Q: The target is an ABM domain-containing protein from Bacillaceae: MLIIHAKSFVKPEFKEEYLEKVNVMIAGSRKEEGNVSYSLFQDTENENAFMMVEVWRDAEAVALHEKSDHFVQFVTNAKEFFSAPLELKVFAGEEAKLS

The starting nanobody, numbered sequentially rather than by an antibody scheme, is: QVQLVESGGGLVQPGGSLRLSCVASGFTGPFTRFYSDGWFRQAPGKEREGLSRIYVLNDGFTSYSDSVKGRFTISRDNAKNTVYLQMNSLKPEDTAVYYCARLYPYSPDDDEADYWGQGTQVTVSS

Backbone model:
Amino acid sequence: MLIIHAKSFVKPEFKEEYLEKVNVMIAGSRKEEGNVSYSLFQDTENENAFMMVEVWRDAEAVALHEKSDHFVQFVTNAKEFFSAPLELKVFAGEEAKLS
Amino acid sequence: QVQLVESGGGLVQPGGSLRLSCVASGFTGPFTRFYSDGWFRQAPGKEREGLSRIYVLNDGFTSYSDSVKGRFTISRDNAKNTVYLQMNSLKPEDTAVYYCARLYPYSPDDDEADYWGQGTQVTVSS
């Protein structure tokens, strides 16, 4: 199982358009068979910073996601929205059993 | 097998231009958004110097060292898996071996390696 943290820094003047476009990508991503979850969070200390938390079954699922129409369309428009490069982290593992 | 192959080096007069190419192969990964491509150079007796960087899926964010800003331009052709360095207004101090690299600046694992080409010689002299 793969967990991706993708932190975006959005130009204030493009925030509404970013949120509109990213919601389309979220909806498409959640329909992918290999997607476990796909959720966007806003940084409470920086209103223009957002984190996508993605959970995928495996590396093949991530590869299919990066070729999907909804991902490619979002990335095509993304150069307008961002004020800095994405901060990306990937983790591999399983959900821990605490009890 | 991952490979990076540079081409386009050679001898050029001061004030001239060269375009370096770097073809990447064997990168089939699901993590293309984590890669950045960079150009580096090393002159004899000097440390390797970073020149420019471009992110694969981060929509063309680029950076340049002060020594080349305004003269060099990095670009990428995703369809050909190729990164370019357009070098204009070349000076004798640009003489070096030029390397391309594919970098994991956001790698979640220290075992992920940067990938380097073997280099191409650029010589700027009259």

A: Every structure and change in binding discussed here is computed, not measured.

Q: Do the binder replacements Pro30Trp and Phe34Met, both in CDR1, improve complementarity with the target?

A: No, predicted binding worsens. Neither design settles into a reliable position on the target, so contacts cannot explain why. The starting design remains the template, the best so far on which each variant is built.

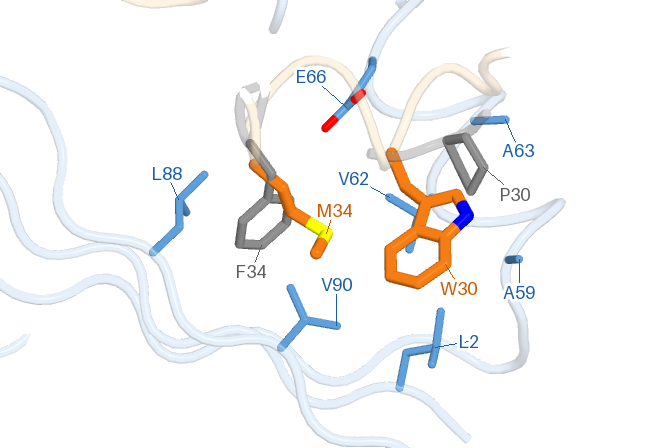
Pro30Trp and Phe34Met are shown with old side chains in gray, new ones in orange, and target residues including Val62, Glu66 and Leu88 in blue. Here and below, any dashes link polar atoms that lie close in one sampled model; a bond that most other predictions lack is treated as absent in the text.

Q: Sort Pro30Ser with Arg33Tyr, also in CDR1: stronger binder, weaker binder, or no change?

A: Weaker binder, by prediction. Its placement is still uncertain, so neither replacement can be tied to a contact, and both are dropped.

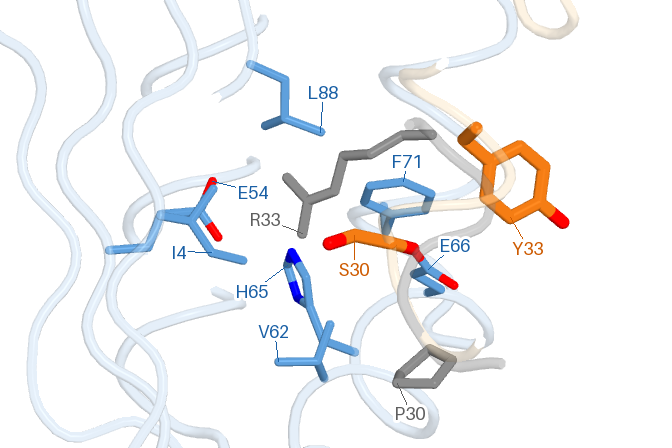
Arg33Tyr and Pro30Ser appear with target residues including Val62, Glu66 and Phe71.

Q: Is the variant with Thr32Ala in CDR1 and Pro108Ser in CDR3 a weaker or stronger partner?

A: Apparently neither. Predicted binding is about the same, with no dependable interface to inspect. The template stays.

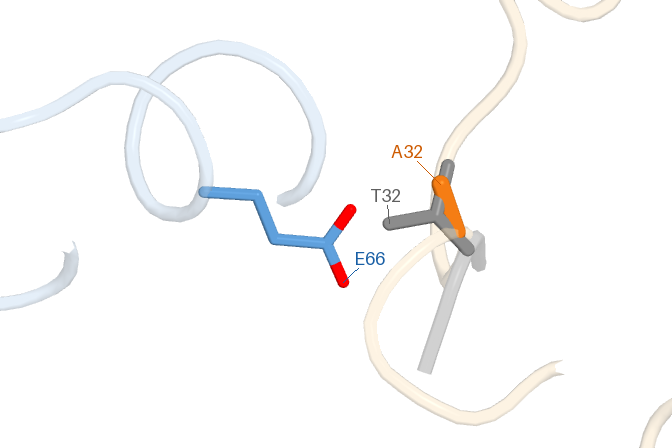
Thr32Ala is shown with target Glu66.

Q: Do Phe31Ile and Arg33Lys in CDR1 improve the fit?

A: No, computed binding worsens, and the pair is discarded. It removes an aromatic ring and keeps a positive charge, but without a trustworthy pose the cause is unknown.

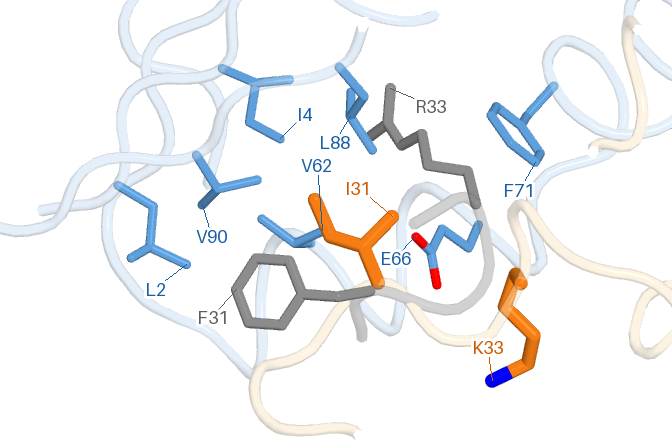
Phe31Ile and Arg33Lys appear with target residues including Ile4, Val62 and Phe71.

Q: Where do Thr32His in CDR1 and Phe61Val in CDR2 belong: stronger, weaker, or unchanged?

A: Weaker, in the prediction. The binder still has no well-defined position to suggest a reason, and the starting design remains the template.

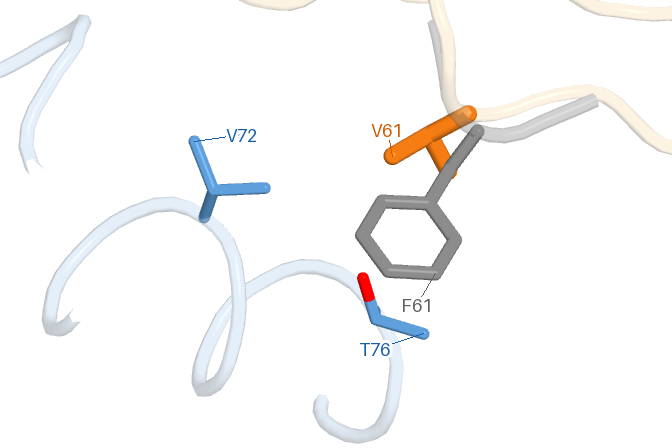
Phe61Val is shown with target Val72 and Thr76, with the old binder laid onto the new pose.

Q: Do Val56Ile and Gly60Asp in CDR2 make a weaker or stronger partner?

A: Stronger, it appears from the prediction, and the binder now takes a defined position. Neither new residue touches the target consistently, so the effect may be indirect. A bulkier branched side chain and the loss of a flexible glycine could help shape CDR2, though their contributions cannot be separated. Both enter the template.

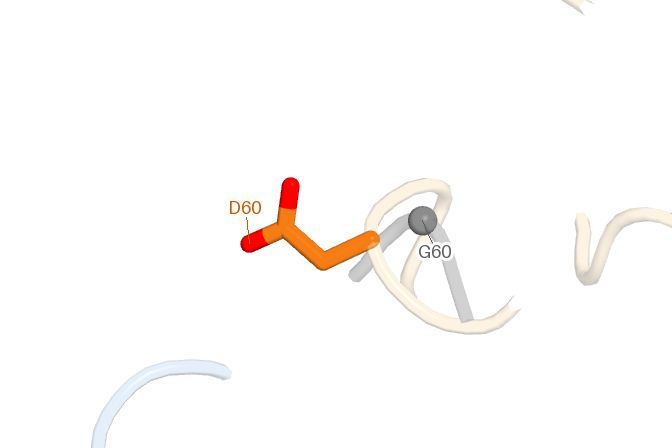
Gly60Asp is shown with the old binder laid onto the new pose and no target residue close enough to draw.

Q: Next come Gly29Thr in CDR1 and Phe61Trp in CDR2. What do the old residues touch, and does complementarity improve?

A: Gly29 has no consistent contact, while Phe61 rests against target Ser83, Ala84 and Pro85. Predicted binding worsens greatly, and the binder loses its defined position. Tryptophan may be too bulky for that target loop, or threonine may restrict a bend that glycine allows. Neither is kept.

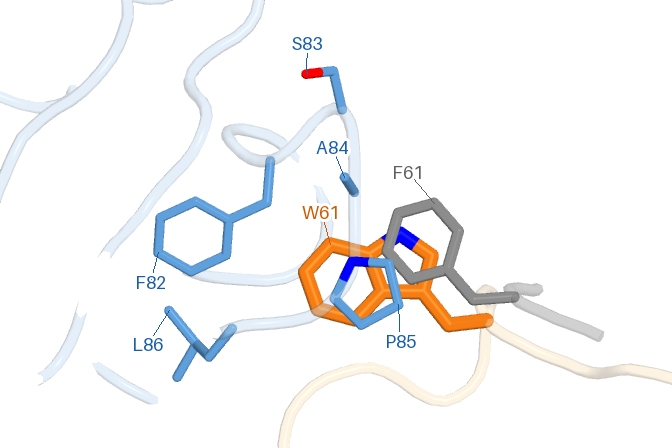
Phe61Trp is shown with target residues Phe82 through Leu86.

Q: Sort Asn58Ser in CDR2 with Tyr106Met in CDR3: stronger, weaker, or no change?

A: In the template, Asn58 lies against target Lys79, and Tyr106 against target Glu87 and Lys89. The variant is a weaker predicted binder and cannot be placed reliably. Serine may be too short to reach the lysine, and methionine lacks a flat ring for long charged side chains to lean on. Either could matter, and both are dropped.

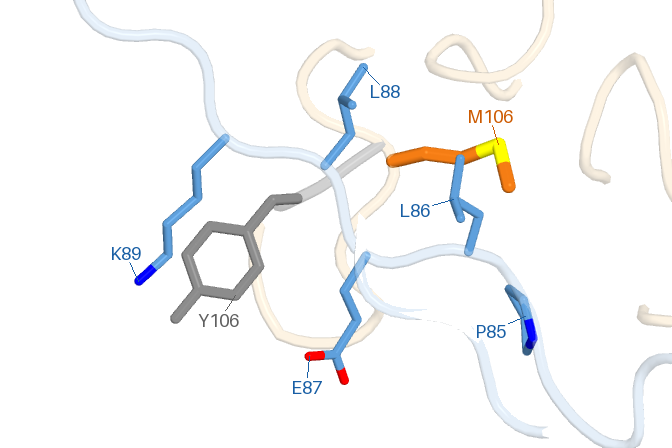
Tyr106Met appears with target residues Pro85 through Lys89, with the variant laid onto the earlier design's pose.

Q: Is the variant combining Phe61Trp and Tyr106Trp a weaker or stronger partner?

A: Phe61 covers the target loop from Ser83 to Pro85, and Tyr106 meets target Glu87 and Lys89. The variant is predicted to be much weaker, and its pose becomes uncertain. Both variants containing Trp61 fare very poorly, which suggests the larger ring fits badly, although neither tests it alone. The template stays.

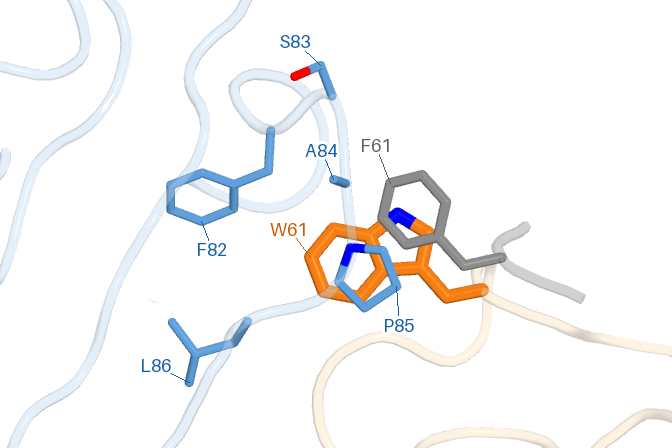
Phe61Trp is drawn with target Phe82, Ser83, Ala84, Pro85 and Leu86.

Q: Do Phe31Ile and Thr32Ser improve the interface?

A: Phe31 nestles against target Ile4, Val62 and Val90, and its backbone hydrogen-bonds to target Glu66. Thr32 has no regular partner. Modelled binding worsens sharply, leaving no dependable pose. Isoleucine is hydrophobic too, but its shorter, branched shape may not fill this patch as the ring does. That fits the earlier Phe31Ile result, though both involve a second replacement. The pair is discarded.

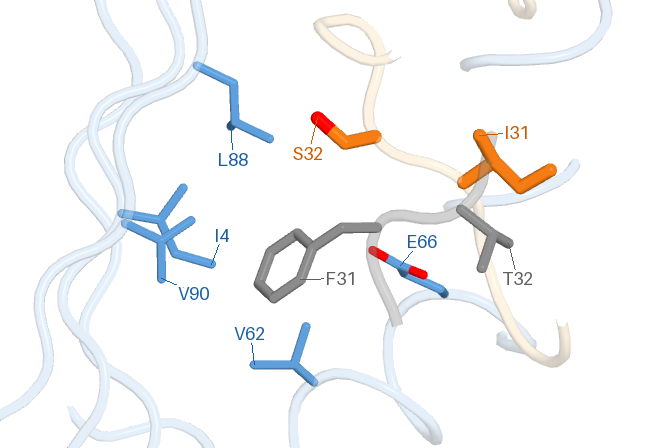
Phe31Ile and Thr32Ser appear with target residues including Ile4, Val62 and Val90, with the variant laid onto the earlier design's pose.

Q: Which bin takes Arg33Leu in CDR1 with Tyr104Pro in CDR3: stronger, weaker, or unchanged?

A: Arg33 leans on target Phe71, and Tyr104 makes no lasting contact. This is a stronger predicted binder. Leu33 still meets Phe71, plausibly offering the ring a nonpolar neighbor without the cost of partly burying a charge. Pro104 has no consistent contact either, but may stiffen CDR3. Either could account for the gain, and both join the template.

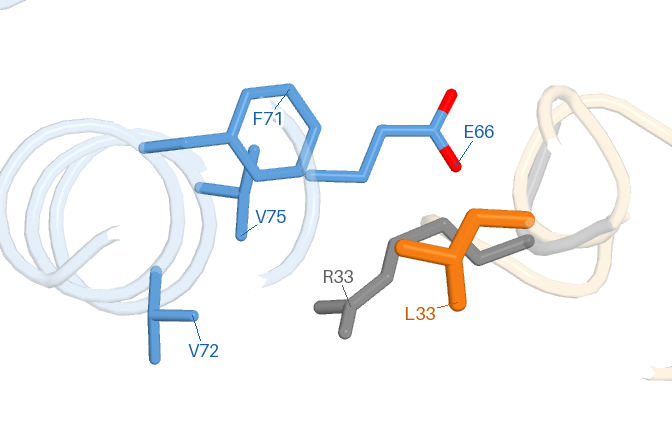
Arg33Leu is shown with target Glu66, Phe71, Val72 and Val75.

Q: Do Tyr55Asp in CDR2 and Pro108Ser in CDR3 give a weaker or stronger partner?

A: Tyr55 sits against target Pro85, while Pro108 has no stable contact. The variant appears stronger in the prediction. Asp55 only grazes Pro85, and Ser108 has no steady partner, but other contacts shift. Binder Tyr106 leaves target Lys89, settles against Pro85 and forms a backbone-to-backbone hydrogen bond with target Leu88. Binder Ser107 now meets target Glu87.

Removing the tyrosine may make room at Pro85, while removing the proline may let CDR3 align with the target strand. Pro108Ser brings no evident gain in its earlier pairing with Thr32Ala, so any benefit may depend on context. Both replacements carry forward.

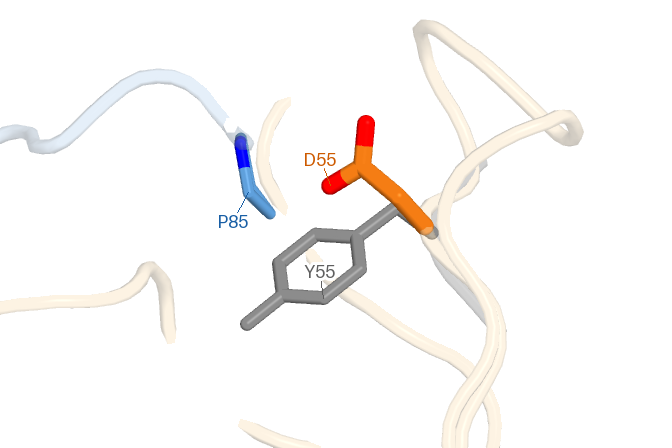
Tyr55Asp is shown with target Pro85.

Q: Do Ser107Gly and Asp111Gly in CDR3 improve complementarity?

A: Ser107 touches target Glu87, and Asp111 has no persistent contact. Yes, predicted binding improves. Gly107 only brushes target Glu87, Leu88 and Lys89, and Gly111 has no regular partner, so their own contacts do not explain it. The glycines may let the loop lie more comfortably along the strand, and in this variant binder Ser108 hydrogen-bonds to the backbone of target Leu88. This becomes the template.

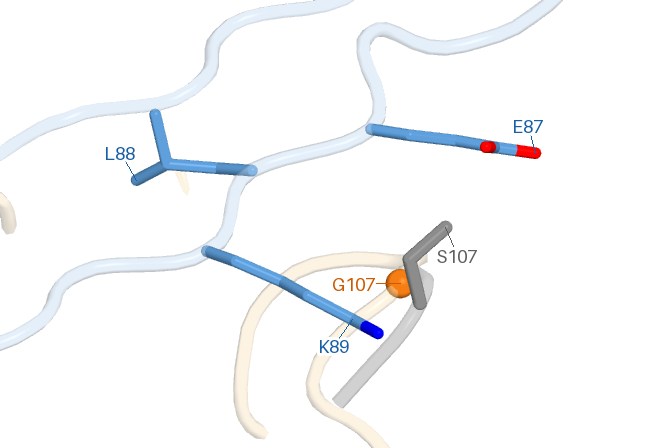
Ser107Gly appears with target Glu87, Leu88 and Lys89.

Q: Sort Phe31Asn with Phe34Leu in CDR1: stronger binder, weaker binder, or no change?

A: Phe31 now contacts target Leu2, Ile4, Val62 and Val90 and keeps its backbone bond to Glu66. Phe34 lies against target Phe71, Leu86 and Leu88. The variant is a far weaker binder by prediction.

Asn31 rests only on Glu66, and Leu34 scarcely reaches Phe71 and Leu86. Binder Pro30 also loses target Ala59 and Val62, and binder Leu33 loses Phe71. The two rings together probably anchor CDR1 on this hydrophobic surface, so replacing them loosens their neighbors too. The template is unchanged.

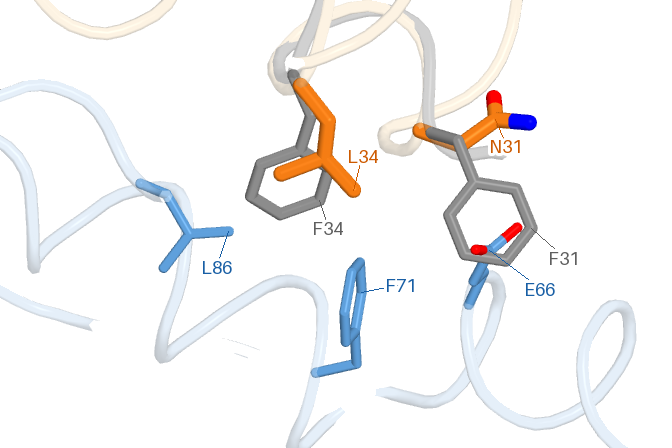
Phe31Asn and Phe34Leu appear with target Glu66, Phe71 and Leu86, with the old binder laid onto the new pose.

Q: Is the variant with Phe31Leu and Tyr106Phe a weaker or stronger partner?

A: Phe31 occupies the same hydrophobic patch, while Tyr106 touches target Pro85 and Glu87 and bonds to the Leu88 backbone. Weaker, the prediction suggests. Phe106 preserves the tyrosine's contacts. Leu31 keeps target Val62, Val90 and the bond to Glu66, but loses Leu2 and Ile4. That points to leucine's shorter reach, though the missing tyrosine hydroxyl could also contribute. Neither is kept.

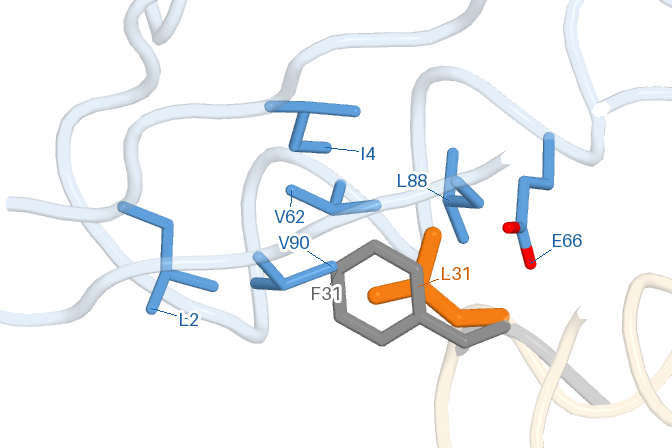
Phe31Leu is shown with target residues including Leu2, Ile4, Val62 and Val90.

Q: Do Phe34Arg and Tyr106Thr improve the fit?

A: Phe34 meets target Phe71, Leu86 and Leu88, and Tyr106 lies along target Pro85, Glu87 and the Leu88 backbone. No, computed binding worsens greatly. Arg34 forms salt bridges with target Glu54 and Glu66 and retains Phe71 and Leu86, but loses Leu88. Thr106 only skims the target from Pro85 to Leu88, without the backbone hydrogen bond. The new charge pairs apparently cannot repay the lost packing and strand pairing. Both replacements are dropped.

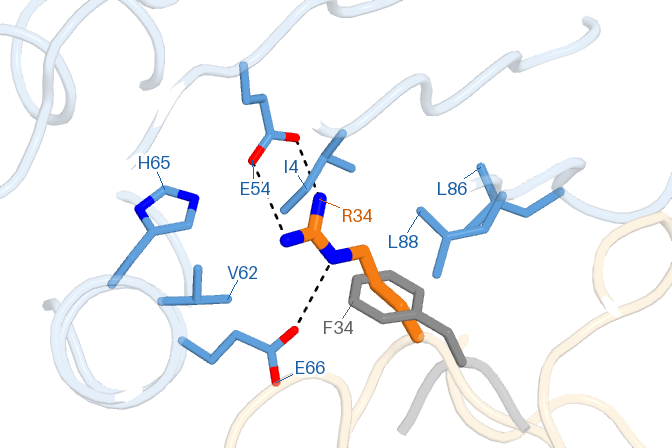
Phe34Arg appears with target residues including Glu54, Glu66, Leu86 and Leu88.

Q: Which design comes out best overall?

A: It is the template carrying Arg33Leu, Tyr55Asp, Val56Ile, Gly60Asp, Tyr104Pro, Ser107Gly, Pro108Ser and Asp111Gly. It is predicted to bind far better than the starting design, with a confidently modelled interface.

Its sequence is: QVQLVESGGGLVQPGGSLRLSCVASGFTGPFTLFYSDGWFRQAPGKEREGLSRIDILNDDFTSYSDSVKGRFTISRDNAKNTVYLQMNSLKPEDTAVYYCARLPPYGSDDGEADYWGQGTQVTVSS

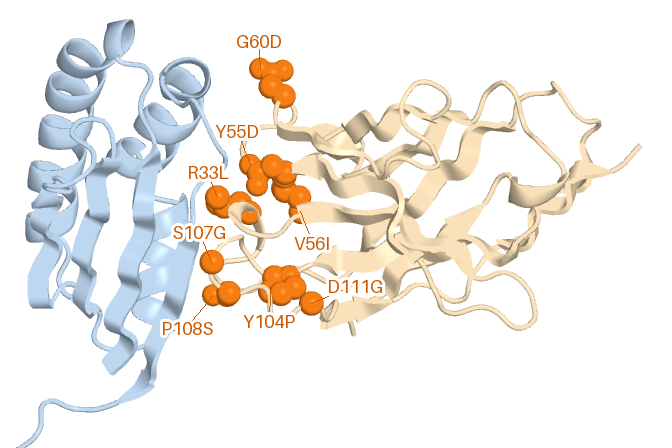
The whole final complex shows the target in pale blue and the binder in pale orange, with side chains that differ from the start as orange spheres.

Q: What does this target want from a binder?

A: The predictions favor a hydrophobic CDR1 built around Phe31 and Phe34. Phe31 reaches target Leu2, Ile4, Val62 and Val90, with its backbone bonded to Glu66, and Phe34 covers target Phe71, Leu86 and Leu88. Beside them, binder Pro30 meets target Ala59, Val62 and Ala63, and binder Leu33 meets Phe71.

In CDR2, they favor Phe61 against the target loop from Phe82 to Pro85, Asn58 hydrogen-bonded to the backbone of target Lys79, and Leu57 on target Val75. In CDR3, they favor a ring at 106 against target Pro85 and Glu87, followed by small residues. Binder Pro105 rests on target Leu88, whose backbone hydrogen-bonds with binder Tyr106 and Ser108.

They disfavor variants with smaller or polar residues at binder position 31, nonaromatic residues at 34 or 106, or tryptophan at 61, although paired replacements leave each individual effect an inference. The predicted gains come from keeping the aromatic anchors and adjusting the loops around them, often at positions that hardly touch the target.